# Designing a minibinder for Malassezia vacuolar protein-sorting-associated protein 24

Target sequence: MQSVSRFLWGPSKEERVREVQRRLRQEQRALDREIRQIDQSVAKVKADIKRLARKSDNKNATMLAREVVRSNKHRMRLVTSKAQLNSISIQLQQQLGKG

Starting binder: DDDDEDEFARLLDAFDRFAERLPPSTRRVIRIVIELLAELAHAFKGDPGSIGAVAAIAMSFLRRLRRQLAALEDDEDDEEDA

Predicted structure:
């Protein structure tokens, strides 16, 4: 009988809040994957910077250092977005949860 | 009461257009949040107190996120100076 009630009227308001929170967590995990990809790319670029510095190729080393700075700024943007998703989940629980 | 629903829908539409001008990863996050909060507002149709709560959460998210991302976006504009 539960399944028939959900088919006819859909999930309760509390179930809809929980579903939104689950979808927010899925996006947070996607952001974590993107952050890890940035960390991997930055590590590779840092190794290249060290190689160029050993060869006294300061122009290319400086160019790659600027790439690292830009990548870290992108990383911070993802971290900020993740924090905001967590804040939304908390606010949903406080304002609409346990209904 | 009905005004809260209309104002919320207008706010989400305006921010959706703003989001299209942001970097792809930021745009995806904002679009997902807008869609999820719109789904909740629709599910709470006829419950103006709950719709008001959803709208308040959306406004807080959009204002806070826009401030934080604007500070970071100034640094991205420097990429063209290289």
């Amino acid at each position: 009988m539960q399944s028939v009630s959900r088919f006819l009227w859909g999930p309760s308001k509390e179930e809809r809040v929980r579903e939104v929170q689950r979808r927010l967590r899925q996006e947070q995990r996607a952001l974590d994957r993107e952050i890890r990809q940035i960390d991997q790319s930055v590590a590779k670029v840092k190794a290249d910077i060290k190689r160029l510095a050993r060869k006294s190729d300061n122009k290319n080393a400086t160019m790659l250092a600027r790439e690292v700075v830009r990548s870290n700024k992108h990383r911070m943007r993802l971290v900020t977005s993740k924090a905001q998703l967590n804040s939304i989940s908390i606010q949903l629980q406080q304002q609409l949860g346990k209904g | 009461d009905d005004d809260d629903e209309d104002e919320f829908a207008r706010l989400l539409d305006a921010f959706d257009r703003f989001a299209e001008r942001l970097p792809p990863s930021t745009r995806r996050v904002i679009r997902i949040v807008i869609e999820l909060l719109a789904e909740l507002a629709h599910a709470f149709k006829g419950d103006p107190g709950s719709i008001g709560a959803v709208a308040a959460i959306a406004m807080s998210f959009l204002r806070r996120l826009r401030r934080q991302l604007a500070a970071l976006e100034d640094d991205e504009d420097d990429e063209e100076d290289a």

Every structure and every effect on binding described here comes from computation, not experiment.

## Helix 2 and the acidic end of helix 3

Q: The starting design is our first reference. Its R28 (helix 2) forms salt bridges with target E27 and E34, while its L69 and E76 (helix 3) respectively pack and pair with target R77. How is predicted binding affected by R to I at position 28, L to Q at 69 and E to L at 76?

A: Negatively. None of the new side chains holds a contact, and binder V29 leaves target E27. Lost charge pairing is a plausible cause.

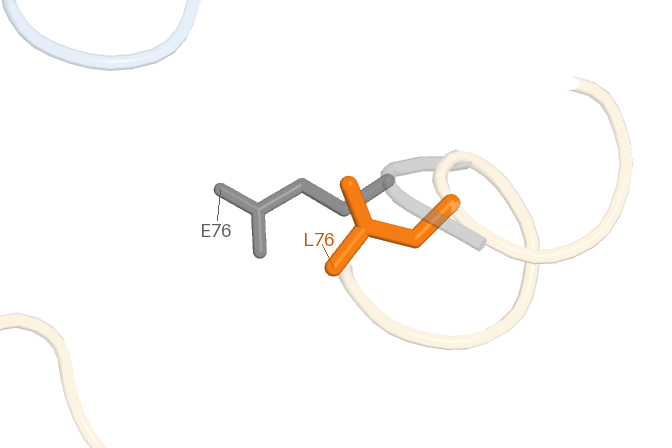
E to L at position 76, with the old binder overlaid on the new pose and no target residue near enough to draw; close-ups show old side chains gray, new ones orange and target residues blue. Each close-up shows one of several predicted models, with close polar atoms joined by dashes; the description keeps to bonds found in a majority of the models.

Q: Binder D47 (loop), E76 and E79 (helix 3) pair with target K13, R77 and R70, respectively. Suppose I introduce D to W at position 47, E to R at 76 and E to K at 79. What happens?

A: Predicted binding drops sharply. W47 rests against target K13, R76 against target K73, and K79 has no partner. Reversing charges beside a basic surface probably hurts.

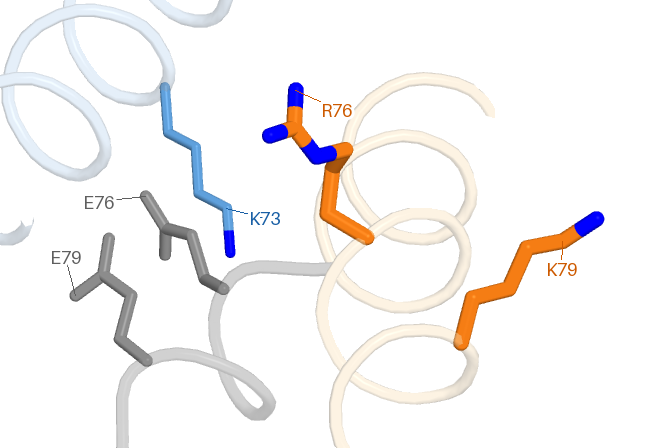
E to R at position 76 and E to K at 79 with target K73, the old binder overlaid on the new pose.

Q: Binder V29 (helix 2) nestles among target E27, L31, S81 and L85, and E76 pairs with target R77. Do V to T at position 29 and E to Q at 76 enhance predicted binding?

A: No, it is essentially unaltered. T29, shaped like valine, keeps only target L85. Q76 loses the salt bridge, which therefore seems dispensable.

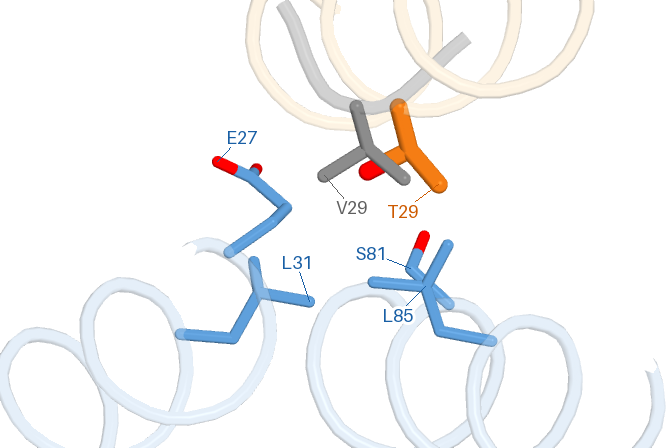
V to T at position 29, with target E27, L31, S81 and L85.

## The middle of helix 2 and its surroundings

Q: Binder L36 (helix 2) sits against target V20, R23 and L24; D75 and E76 meet target K73 and R77. True or false: with L to Y at position 36, D to E at 75 and E to S at 76, predicted binding falls below the reference.

A: True, far below, and no reliable bound arrangement emerges. Tyrosine may be too bulky for the leucine's place, though it is not tested alone.

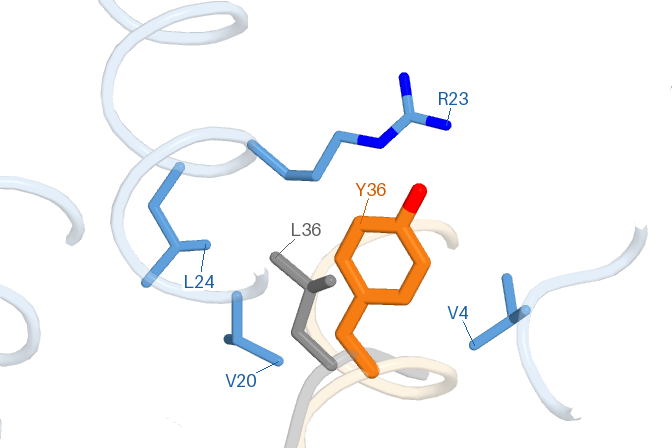
L to Y at position 36, with target V4, V20, R23 and L24.

Q: Binder R28 pairs with target E27 and E34. In helix 3, S50 grazes target L96 and R64 leans on target Q84. How is predicted binding affected by R to W at position 28, S to F at 50 and R to H at 64?

A: Very negatively. W28 lies against target E27 without a salt bridge, F50 reaches target K13 and Q95, and H64 retains Q84. Binder F44 loses target V17 and L96, perhaps crowded by F50, and binder Q68 loses its hydrogen bond to Q84.

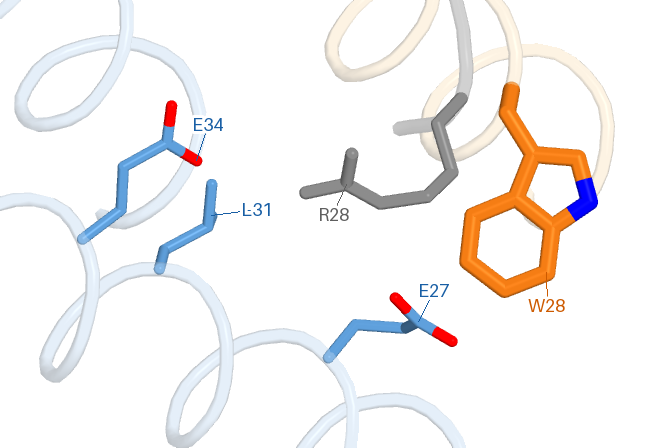
R to W at position 28, with target E27, L31 and E34.

Q: Binder F44 (helix 2) covers target K13, V17 and L96, while L69 and E79 meet target R77 and R70. What happens if I introduce F to Y at position 44, L to K at 69 and E to Q at 79?

A: Predicted binding stays put. Y44 keeps the ring and its partners. K69 and Q79 lose their contacts, which apparently matter little.

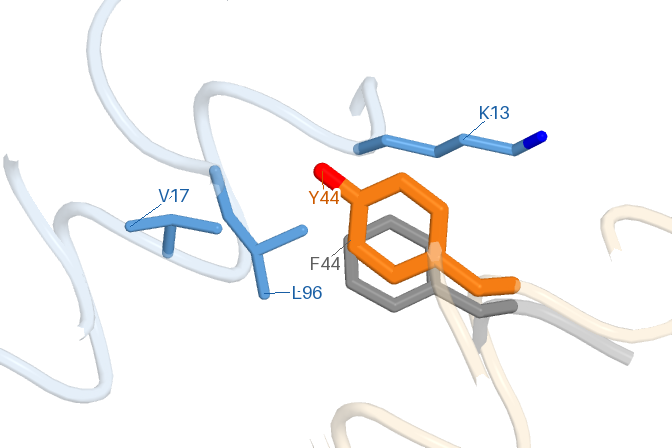
F to Y at position 44, with target K13, V17 and L96.

Q: In helix 2, binder E39 pairs with target R23, and L40 fits among target R16, V17, V20 and L92. Binder L69 touches target R77. Do E to K at position 39, L to E at 40 and L to F at 69 enhance predicted binding?

A: No, it is greatly diminished, and the binder cannot be placed with confidence. Lysine would face a like charge and glutamate a largely greasy patch; either could be responsible.

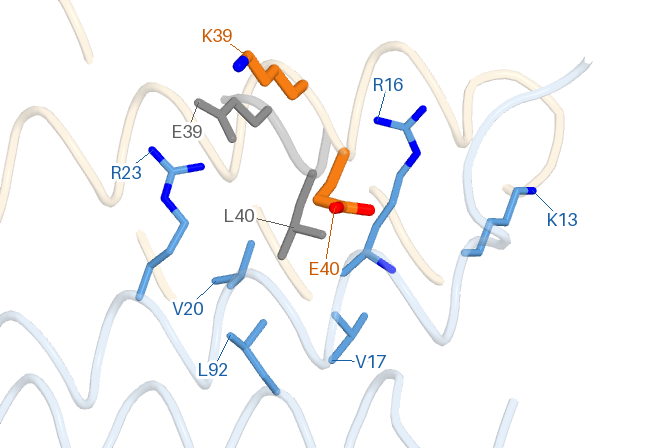
L to E at position 40 and E to K at 39, overlaid on the reference pose, with target R16, V17, V20, R23 and L92.

Q: In helix 3, binder S50 grazes target L96, S60 has no partner and L69 touches target R77. True or false: S to A at position 50, S to Y at 60 and L to I at 69 weaken predicted binding.

A: False; it is about as good. A50 still skims target L96, Y60 brushes target S87 and Q91, and I69 lets go. These positions seem peripheral.

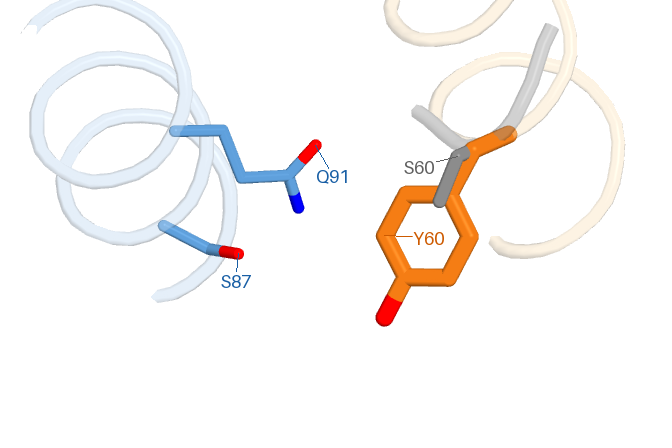
S to Y at position 60, with target S87 and Q91.

Q: Binder L36 contacts target V20, R23 and L24, and F44 contacts target K13, V17 and L96. How is predicted binding affected by L to R at position 36 and F to Y at 44?

A: Very negatively, with no dependable docked structure. Y44 was tolerated earlier, so suspicion falls on R36, a long, charged side chain beside hydrophobic residues and target R23.

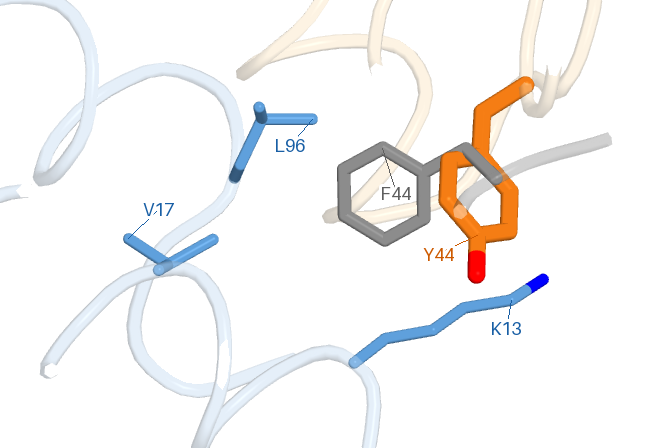
F to Y at position 44, overlaid on the reference pose, with target K13, V17 and L96.

## The ends of helix 2 and the face of helix 3

Q: Binder R28 pairs with target E27 and E34, and D75 rests on target K73. What happens if I introduce R to Y at position 28 and D to E at 75?

A: Predicted binding decreases. Y28 only brushes target E27, E75 only brushes target K73, and binder V29 leaves E27. Again, the likely cost is removing a positive charge from between glutamates.

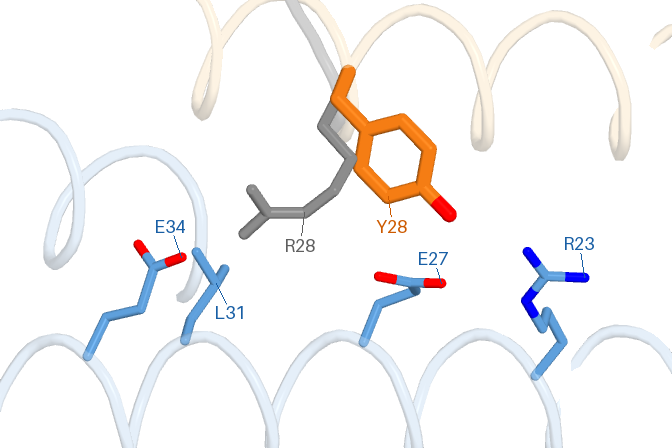
R to Y at position 28, with target R23, E27, L31 and E34.

Q: Binder P23, in the loop before helix 2, skims target R77; F44 covers target K13, V17 and L96. Do P to V at position 23 and F to Y at 44 enhance predicted binding?

A: No, it is diminished. V23 settles against target R77 and Y44 keeps its partners, though binder R64 leaves target Q84. These contacts explain little; proline's rigidity may help shape the loop.

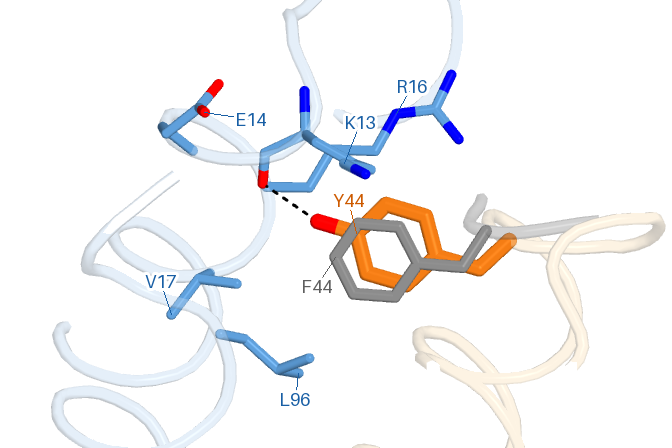
F to Y at position 44, with target K13, E14, R16, V17 and L96.

Q: Binder F44 covers target K13, V17 and L96. In helix 3, S60 is free and L72 lies against target M76 and R77. True or false: F to A at position 44, S to D at 60 and L to S at 72 weaken predicted binding.

A: True. D60 gains a hydrogen bond to target Q91, but A44 and S72 touch nothing steadily, and binder R64 leaves target Q84. The lost packing probably outweighs the gain.

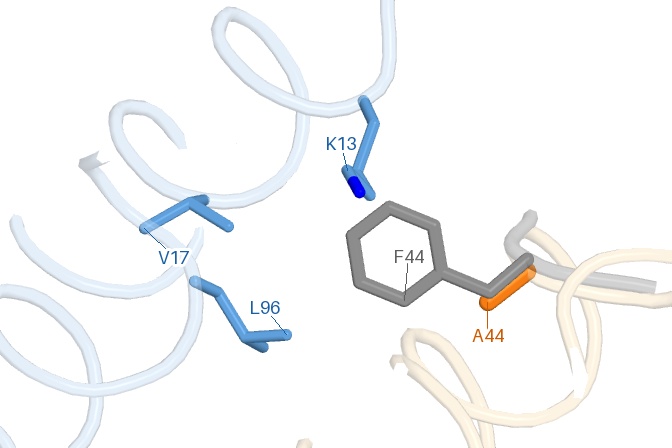
F to A at position 44, with target K13, V17 and L96.

Q: Binder F61 (helix 3) contacts target Q84 and I88, and L72 contacts target M76 and R77. How is predicted binding affected by F to Y at position 61 and L to Y at 72?

A: Positively, and this design becomes the reference. Y61 keeps its partners, Y72 keeps only R77, and binder R64 loosens from Q84. Tyrosine may suit these partly polar surroundings, but the contacts show no clear gain.

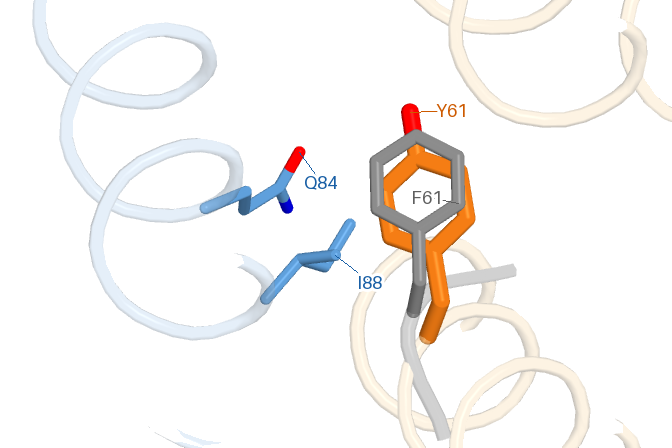
F to Y at position 61, with target Q84 and I88.

Q: Binder E7 (helix 1) has no partner, S25 (helix 2) grazes target H74 and L78, and D75 now grazes target K73. What happens if I introduce E to L at position 7, S to D at 25 and D to E at 75?

A: Predicted binding increases, and all three mutations enter the reference. L7 stays clear of the target. D25 packs against target H74 and L78, hydrogen-bonds to H74 and pairs with target R77. E75 lies along target K73 and also pairs with R77, which binder Y72 releases. Acids plausibly complement this basic patch.

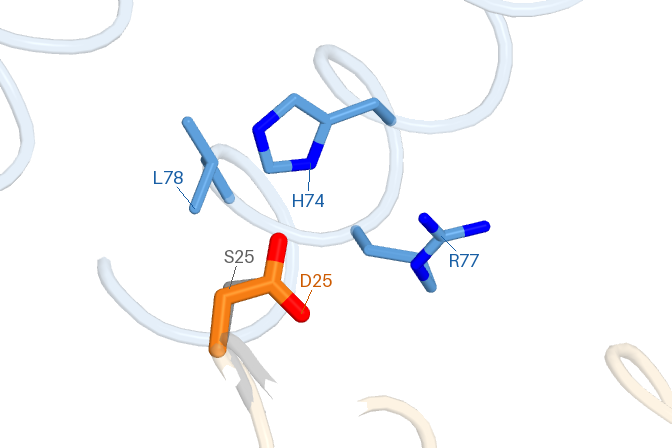
S to D at position 25, with target H74, R77 and L78.

## The hydrophobic core and its rim

Q: Binder E35 (helix 2) is free, while D47 and R64 now only skim target K13 and Q84. Do E to R at position 35, D to F at 47 and R to K at 64 enhance predicted binding?

A: No, it is essentially unaltered. R35 stays free, F47 lies against target K13, and K64 hydrogen-bonds to target S87. These rim positions appear forgiving, and the mutations are not kept.

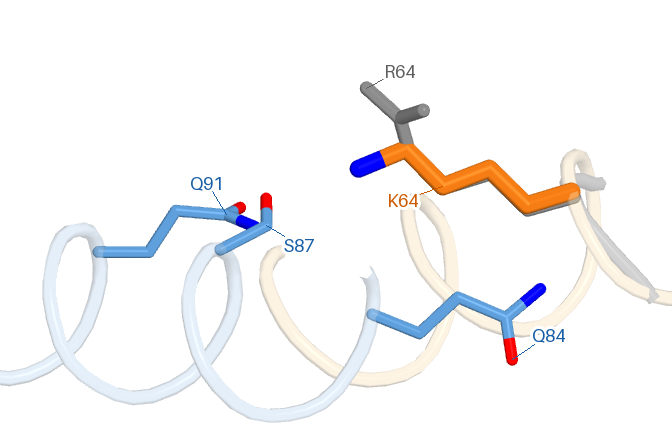
R to K at position 64, with target Q84, S87 and Q91.

Q: Binder R28 pairs with target E27 and E34, L40 fits among target R16, V17, V20 and L92, and D78 (helix 3) grazes target K73. True or false: R to L at position 28, L to M at 40 and D to F at 78 weaken predicted binding.

A: True, and by a lot. L28 and F78 find no partners, M40 keeps only V20 and L92, and binder E75 loses target K73 and R77. Charge pairing and core fit probably both suffer.

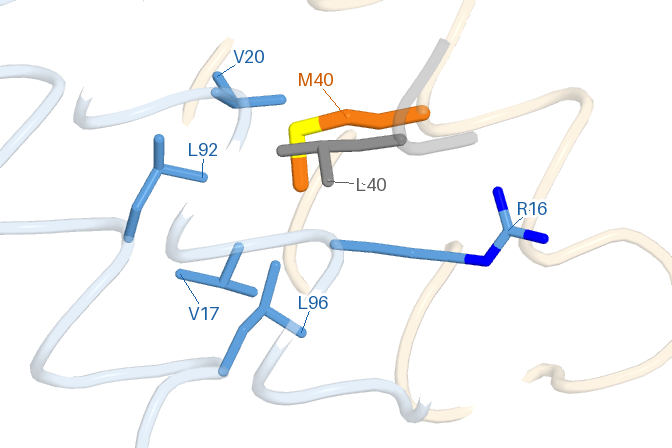
L to M at position 40, with target R16, V17, V20, L92 and L96.

Q: In helix 2, binder L37 grazes target L92 and A43 touches target R16; E75 engages target K73 and R77. How is predicted binding affected by L to A at position 37, A to G at 43 and E to K at 75?

A: Very negatively; no trustworthy complex is modelled. Smaller side chains and a flexible glycine may loosen helix 2, while lysine would face positive charges.

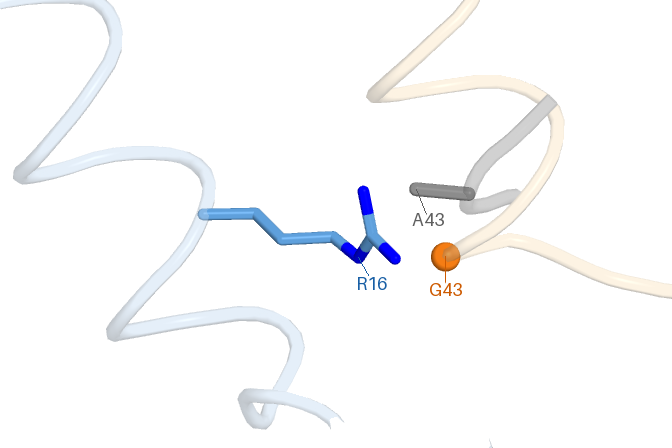
A to G at position 43, with target R16.

Q: Binder V29 contacts target S81 and L85, I57 (helix 3) contacts target I88, Q91 and L92, and E75 engages target K73 and R77. What happens if I introduce V to N at position 29, I to T at 57 and E to N at 75?

A: Predicted binding falls steeply, and the binder shifts. N29 touches target E27 instead, T57 keeps only Q91, N75 is free, and binder D25 loses target H74. Losing hold of the target's L85, I88 and L92 is a likely cause.

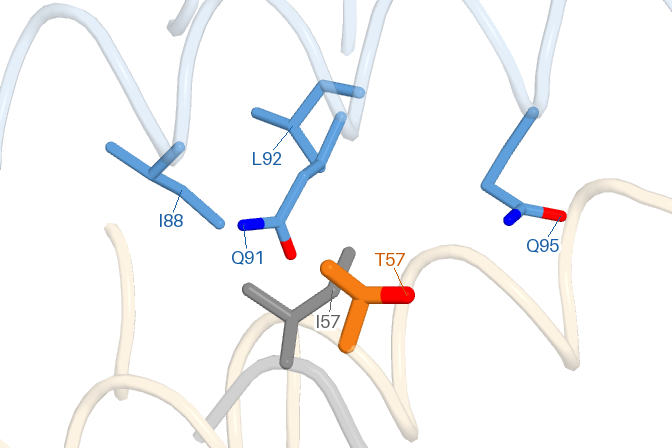
I to T at position 57, with target I88, Q91, L92 and Q95.

Q: Binder D1 (the N-terminus) and F8 (helix 1) have no target partners, and R64 skims target Q84. Do D to M at position 1, F to L at 8 and R to Q at 64 enhance predicted binding?

A: Yes, and all three are kept. M1 and L8 make no contact, while Q64 settles against target Q84. Binder E35 gains a salt bridge to target R23 and A53 reaches target L96, although the binder's L40, Q68 and E75 lose target R16, T80 and R77, respectively. Neutral glutamine may suit this basic target, but indirect effects from positions 1 and 8 are also possible.

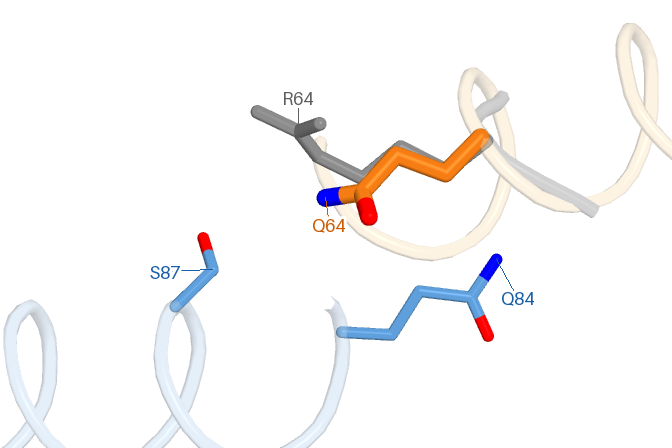
R to Q at position 64, with target Q84 and S87.

## The whole interface

This last reference is the best design overall, predicted to bind far better than the start, with a confidently modelled interface.

Final binder: MDDDEDLLARLLDAFDRFAERLPPDTRRVIRIVIELLAELAHAFKGDPGSIGAVAAIAMSYLRQLRRQLAAYEDEEDDEEDA

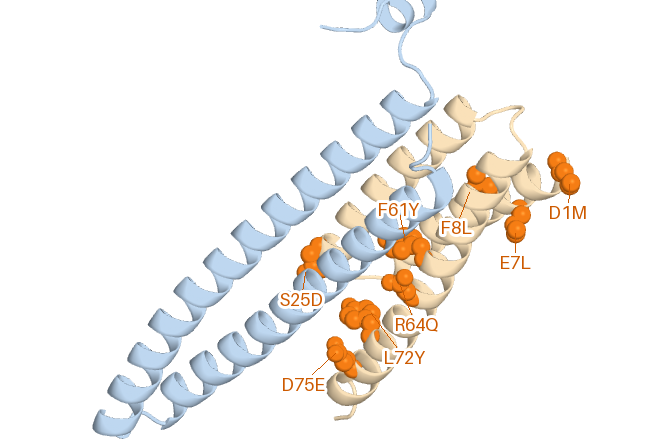
The final complex, with the target pale blue, the binder pale orange and side chains that differ from the start as orange spheres.

Mutations always come in groups here, so preferences at single positions are inferences. The predictions favor a hydrophobic core: binder L36 and L40 against target V17, V20, L24 and L92, phenylalanine or tyrosine at binder 44 over target V17 and L96, and binder V33, I57 and Y61 around target I88. Binder position 29 accepts valine or threonine against target L85.

Around that core, they favor matched charges. Binder R28 faces target E27 and E34, and every design replacing it fares worse. Acids at binder 35 and 39 meet target R23, and binder D25 meets target H74 and R77. Glutamines at binder 64 and 68 sit against target Q84. Binder positions 47, 60 and 69 appear more tolerant, as do neutral replacements at 76 and 79.

The predictions argue against bulky or charged replacements at binder 36, replacing L40 or P23, shrinking the side chains at 44 or 57, and putting positive charges at 39, 75 or 76, opposite the target's basic residues.